Q: What is the target, and where does the binder sit?

A: It is a Lysobacter protein containing a lysozyme inhibitor LprI-like N-terminal domain. The site spans helices and adjoining loops, mixing hydrophobic patches with charged residues.

Q: Here is the target: MKLEPIWLLGLLLIAGRASAETAQAPTDQDVLRACAKEAHGSADPIGHNMRCLREARERIQRQLDDTYYRLNRNLPPAQREKLVASQVAWSRYYDAQTELTMARLQDMDSVTEYLRIRMMSFRLDELNAQNLITQLGSEGRK

And the starting 90-residue minibinder: SDEEARELAPILERLAEHYADRKPFLAVDARRAYDRLAAGPDDDTIDVGLFVARYILGSVPGDDDDVLGRDPIERALDSIEAAAEARRRA

Modelled complex:
Amino acid sequence: MKLEPIWLLGLLLIAGRASAETAQAPTDQDVLRACAKEAHGSADPIGHNMRCLREARERIQRQLDDTYYRLNRNLPPAQREKLVASQVAWSRYYDAQTELTMARLQDMDSVTEYLRIRMMSFRLDELNAQNLITQLGSEGRK
Amino acid sequence: SDEEARELAPILERLAEHYADRKPFLAVDARRAYDRLAAGPDDDTIDVGLFVARYILGSVPGDDDDVLGRDPIERALDSIEAAAEARRRA
Repeated sequence: MKLEPIWLLGLLLIAGRASAETAQAPTDQDVLRACAKEAHGSADPIGHNMRCLREARERIQRQLDDTYYRLNRNLPPAQREKLVASQVAWSRYYDAQTELTMARLQDMDSVTEYLRIRMMSFRLDELNAQNLITQLGSEGRK
Repeated sequence: SDEEARELAPILERLAEHYADRKPFLAVDARRAYDRLAAGPDDDTIDVGLFVARYILGSVPGDDDDVLGRDPIERALDSIEAAAEARRRA
């Protein structure tokens, strides 16, 4: 049964609905709000907030690495080569942008960490979109 | 400009005071942005201050603290941002 175009339209509606419910749209903002809520009333709110943000960045880093690995493994060699080039370019951008942010924000480490989370969240969405292409193509061949 | 800094400084100070006890991790960033703006108002310290103010407000959505006066602060930030952008284009 090839109703995937219908669920793609449902995905567009769900993405709009999910964005309205904020579960998927800007995960960086959701993390920021969740960490602020957890740190409030703790014994060490400043330290707790920073640990919470650092842990969140590490979690999204793992998600990004896992997503990249799965996509890399599933692409044919010529497409894999392009994915590798794309990821190398992104990593260089991420490092350079982090250096710029640190120079401008200096000792505001939690704001810097938020911006790093934002960059990773956006990249994860880009890679997930690539996986969606593969999934729909496979289902169309069935 | 000096006028943009004069308008922005009390906003950062108010955010720092408002969150000092409730969410000190936000107050610290507001105070750091304020101190830099007060020490050397220029386009960079203004841009950083504007961003930090928005970052703080974004950290506490639905904080319905009427004492803070969220809506007037956001309108003032809009005005300062517009003035800074217009000046850079000139």

How far can I trust your answers?

A: All structures and binding effects here are computed rather than measured, so they may be mistaken. Each candidate makes swaps in the incumbent, the best binder so far, and is compared with it.

Q: Is D29F with G58T an improvement over the starting binder?

A: No, it's a large predicted step backward. Binder D29 hydrogen-bonds to target S110 and touches V111, while the binder's G58 backbone bonds to target R33. The candidate has no reliable pose. Phenylalanine cannot make aspartate's hydrogen bond, but either swap could be responsible.

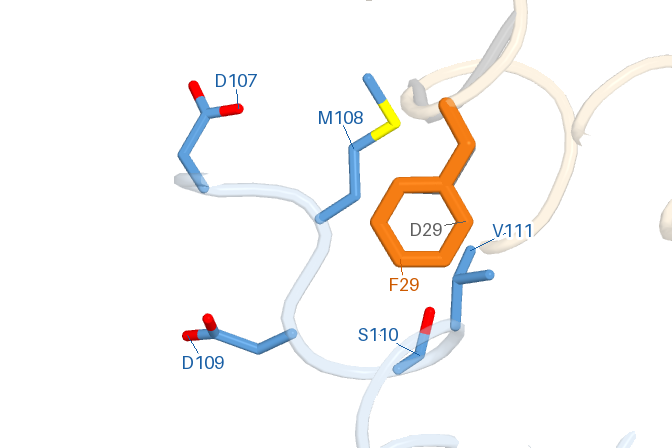
D29F overlaid on the earlier pose, with the old side chain gray, the new orange, and target residues, including S110 and V111, blue. In every panel, a dashed line is a polar contact in that particular model; a bond that most other predictions lack is treated as absent in the text.

Q: Before I order F25I with R36K, does the pair hurt binding?

A: Yes, predicted binding suffers badly. Binder F25 nestles among target A36, A39, P45, I46 and N49, and binder R36 hydrogen-bonds to the target's R104 backbone. Although the swaps preserve hydrophobicity and charge, no convincing complex emerges.

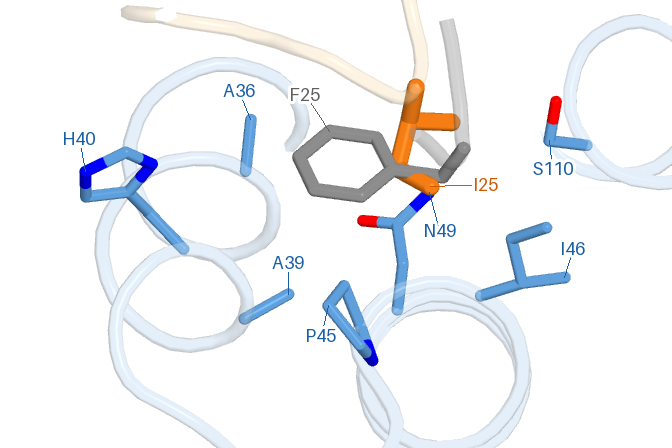
F25I beside target A36, P45 and I46.

Q: Would R32G with V48M be a step backward?

A: Yes, modelled binding worsens sharply. Binder R32 forms a salt bridge and a hydrogen bond with target D107, and binder V48 rests against target L105. The new placement is uncertain. Glycine removes the charge and may loosen the helix, while methionine may crowd its neighbours.

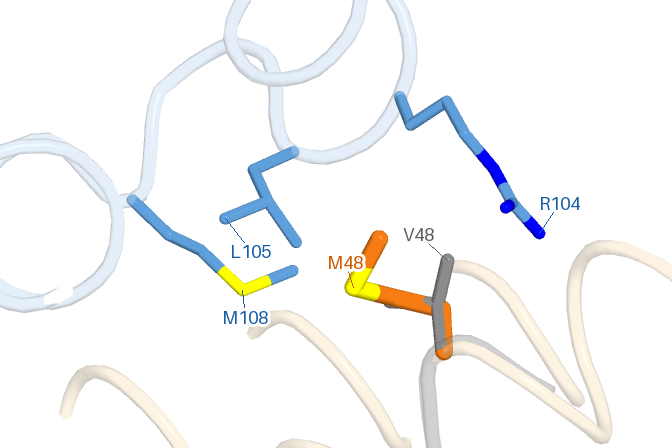
V48M on the earlier pose, near target L105 and M108.

Q: How does binding shift, if at all, with F25L alone?

A: It shifts far downward in the prediction, leaving no dependable pose. Leucine is hydrophobic too, so the target pocket around P45 and I46 probably needs the flat phenyl ring.

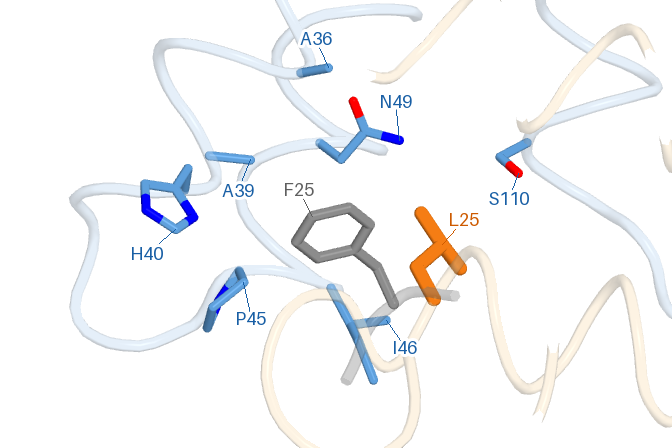
F25L beside target P45, I46 and N49.

Q: Does R36H with Y55M strengthen, weaken or preserve binding?

A: Weakens it greatly, by this estimate. Binder Y55 covers target L32, V111 and Y114, whereas the candidate cannot be placed with confidence. Methionine lacks the broad ring, and histidine may fall short of the target's R104 backbone.

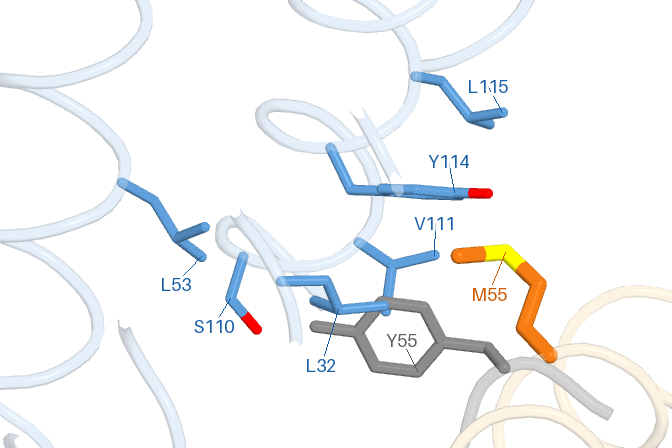
Y55M on the earlier pose, near target L32, V111 and Y114.

Q: Does A33L improve complementarity at the interface?

A: No, predicted binding becomes much worse. Binder A33 only grazes target M108, and leucine yields no trustworthy pose. There may be too little room, though that faint contact doesn't explain the loss.

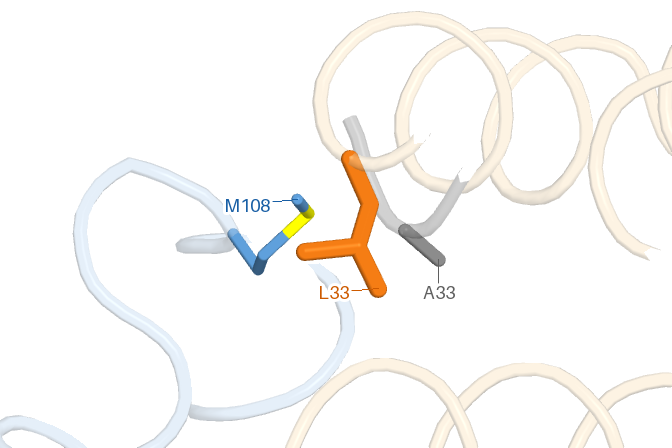
A33L beside target M108.

Q: Is R22T with R36W an improvement over the incumbent?

A: No, it's a major computed setback, with no settled pose. Binder R22 hydrogen-bonds to target H40 through its backbone, which threonine could in principle retain. Bulky tryptophan may disrupt the bond to target R104, but the two effects aren't separated.

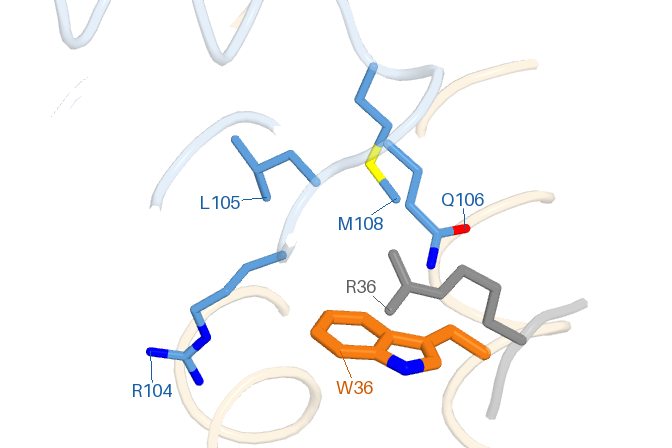
R36W on the earlier pose, near target R104.

Q: Before F51L with D71E goes on the order sheet, does it hurt binding?

A: No, it's predicted to help, and this candidate becomes the incumbent. Binder L51 keeps phenylalanine's contacts with target V111 and L115 and adds L105. Binder V48 gains target M108 and binder Y55 hydrogen-bonds to target S110, although binder P61 leaves target R33. Binder position 71 has no steady contact either way, so a better leucine fit is plausible, but neither swap is isolated.

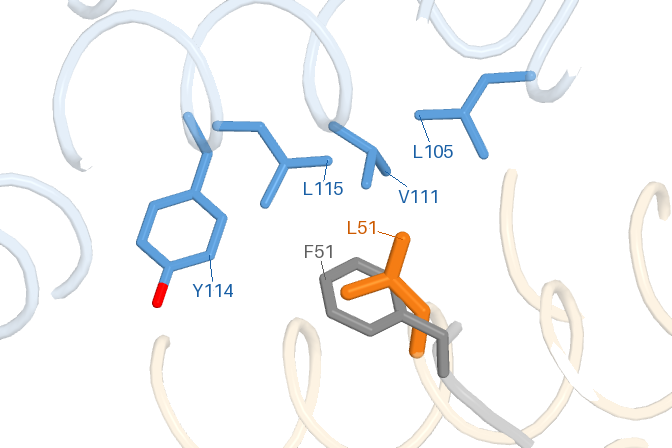
F51L among target L105, V111 and L115.

Q: Would R32K be a step backward?

A: No, more like standing still in the prediction, so the incumbent stays. Lysine, also long and positive, reproduces arginine's salt bridge to target D107, its hydrogen bond to that residue's backbone and its packing against D107 and M108.

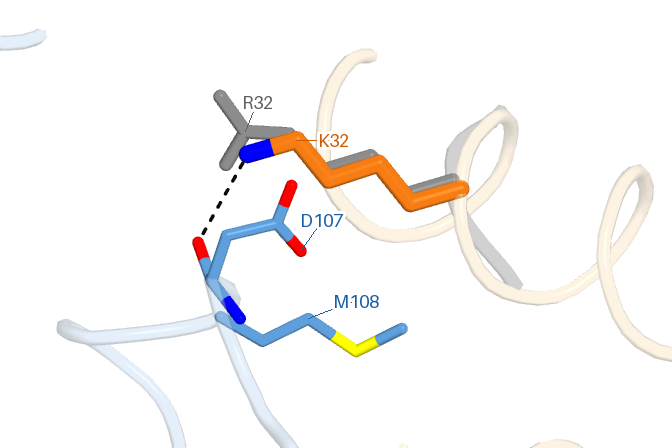
R32K beside target D107 and M108.

Q: How does binding shift with D47Q and Y55V?

A: Modelled binding shifts downward. Neutral glutamine gives up the salt bridge to target R104. Valine still touches target V111 and Y114 but loses L32 and S110. The binder also moves, with its D29 now bonding to the target backbone. Either swap could contribute.

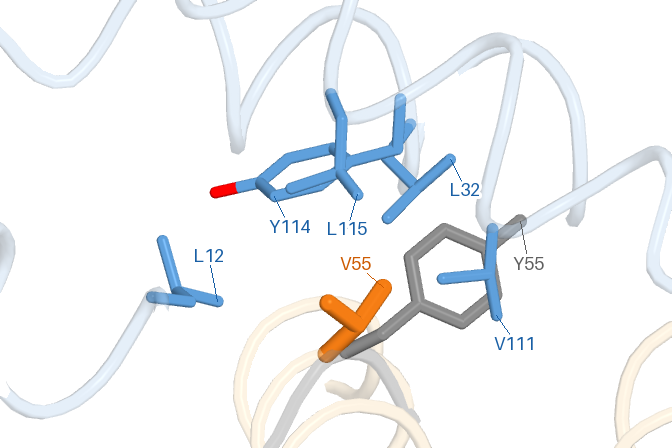
Y55V near target V111 and Y114, with the old binder overlaid on the new pose.

Q: What is your best estimate for R36T with D44Q?

A: Binding weakens severely, by this estimate. Binder R36 and D44 both hold target R104, by its backbone and its charge respectively. The candidate finds no clear pose, perhaps because threonine is too short and glutamine is uncharged.

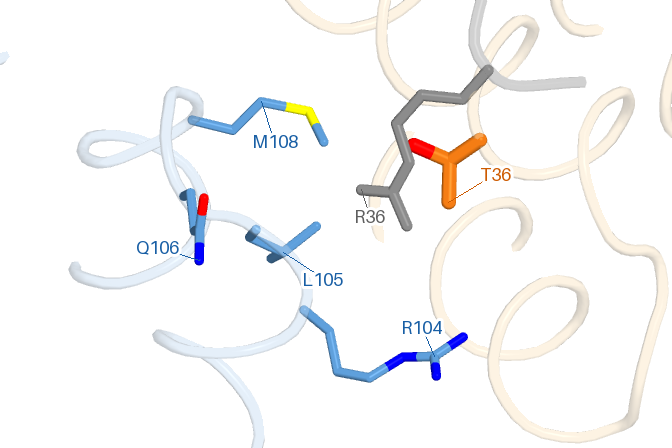
R36T beside target R104 and L105.

Q: Does D44Y with S59M improve complementarity?

A: No, computed binding falls steeply, and the new contacts are uncertain. Tyrosine cannot replace the salt bridge to target R104. Binder S59 only brushes target L32, R33 and A36, where methionine might be too large.

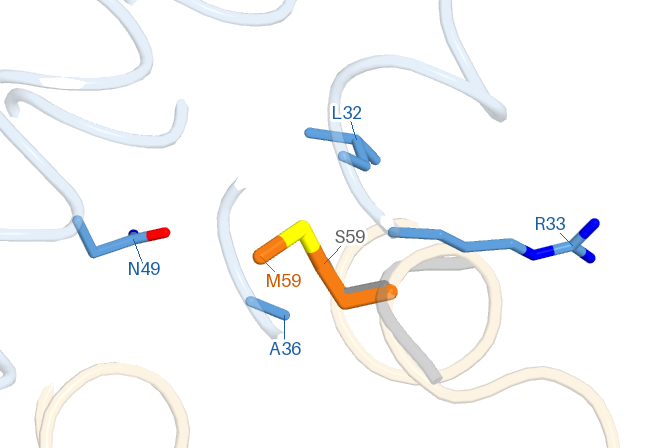
S59M on the earlier pose, near target L32, R33 and A36.

Q: Is F25Y an improvement over the incumbent?

A: No, it's a long predicted step backward, without a credible pose. Tyrosine adds just a hydroxyl to the ring lying against target A36, P45 and I46. Together with the leucine result, this suggests a snug pocket selective for phenylalanine.

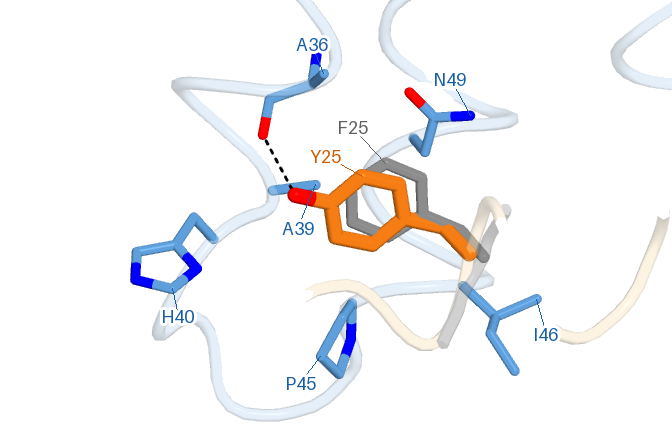
F25Y beside target A36, P45 and I46.

Q: Before I order G58Q, does it hurt binding?

A: No, it's essentially neutral as modelled, and isn't kept. The backbone hydrogen bond to target R33 persists, and glutamine adds one to target Y114. That new bond may only repay the cost of shedding water.

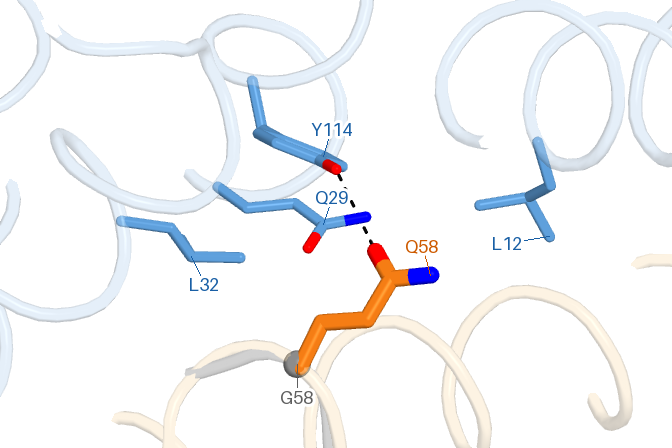
G58Q near target Q29 and Y114, with the old binder overlaid on the new pose.

Q: Would L51K with Y55N be a step backward?

A: Yes, expected binding worsens drastically. Binder L51 and Y55 cover the target's hydrophobic patch around V111, and the candidate has no reliable placement. Burying lysine's charge is probably costly, and asparagine offers much less surface than tyrosine.

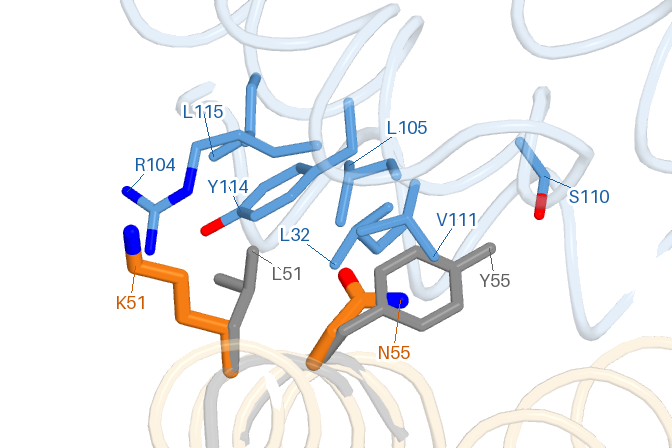
L51K and Y55N on the earlier pose, near target V111, Y114 and L115.

Q: How does binding shift, if at all, with K23Y?

A: It shifts upward in the prediction, making this the incumbent. Binder K23, in a loop, hardly reaches target H40, whereas tyrosine lies against both H40 and A36. The ring's added packing seems to outweigh binder V48 losing target M108.

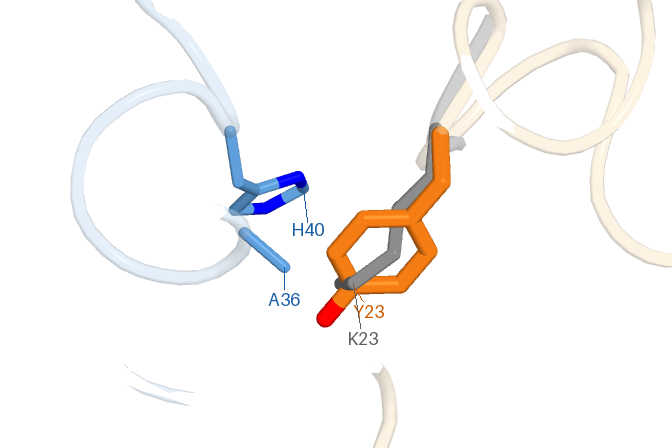
K23Y beside target A36 and H40.

Q: Does R32K with G58L strengthen, weaken or preserve binding?

A: Strengthens it, by this estimate, and both swaps are kept. Lysine preserves the contacts with target D107 and M108. Leucine settles against target Q29, which glycine only skims, and binder V48 regains target M108. Since R32K alone is neutral in an earlier incumbent, leucine is the likelier contributor.

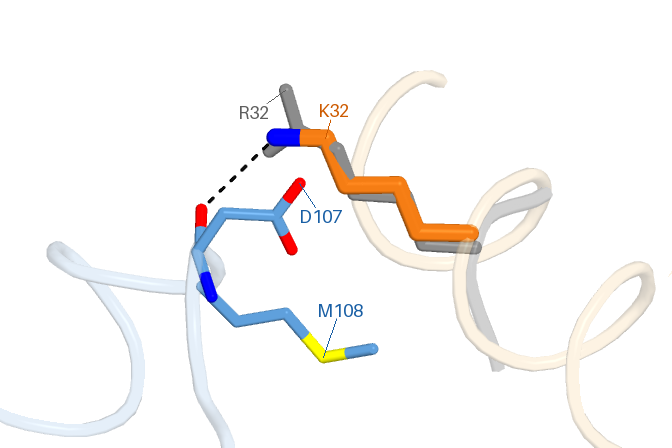
R32K with target D107 and M108.

Q: Does Y55Q improve complementarity?

A: No, predicted binding worsens, so tyrosine stays. Glutamine still meets target L32, V111 and Y114 but loses both the packing and the hydrogen bond at S110, probably for lack of reach.

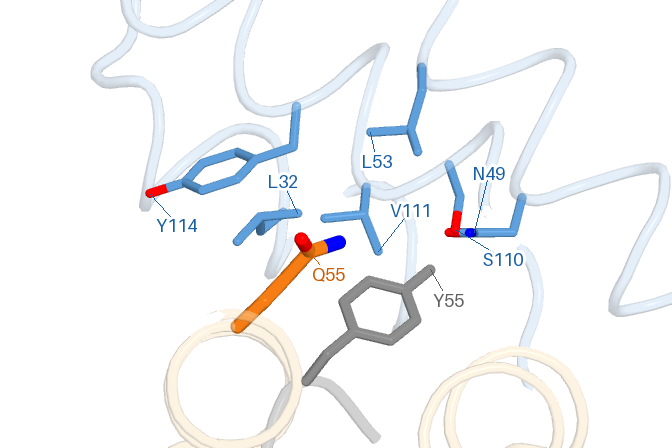
Y55Q among target L32, S110, V111 and Y114.

Q: Which design comes out best?

A: The one carrying K23Y, R32K, F51L, G58L and D71E. It is predicted to bind far better than the start, with a confidently modelled interface.

Its sequence is: SDEEARELAPILERLAEHYADRYPFLAVDARKAYDRLAAGPDDDTIDVGLLVARYILLSVPGDDDDVLGREPIERALDSIEAAAEARRRA

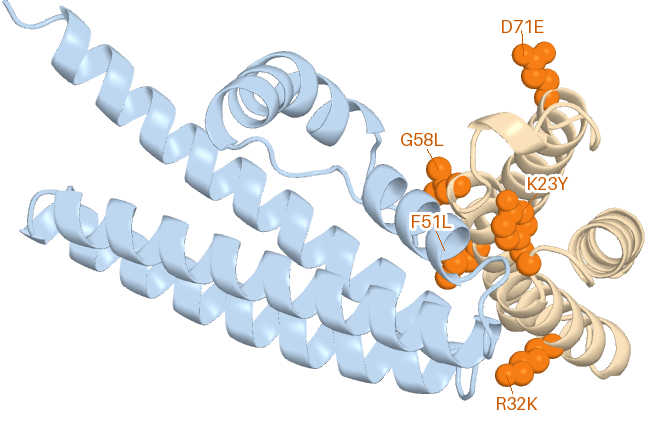
The final complex, with the target pale blue, the binder pale orange and changed side chains as orange spheres.

Q: What does this target want from a binder?

A: The predictions favor two well-fitted hydrophobic patches. In one, binder F25 fills the pocket by target P45 and I46, while binder Y23 covers target A36 and H40. In the other, binder V48, L51 and Y55 span target L105, V111, Y114 and L115, with the tyrosine also bonding to S110. Leucine at binder position 58 appears to add useful packing against target Q29.

Around these, they favor matched polar groups: lysine or arginine at binder position 32 for target D107, binder D29 for target S110, and binder R36, D44 and D47 around target R104. Support for these comes mostly from contacts and paired swaps, so their individual importance is less certain.

They disfavor replacing binder F25 even with close relatives, shortening Y55 or putting leucine at position 33. Candidates that remove the binder's acids facing target R104, or put charge into the hydrophobic patch, also fare poorly in the predictions.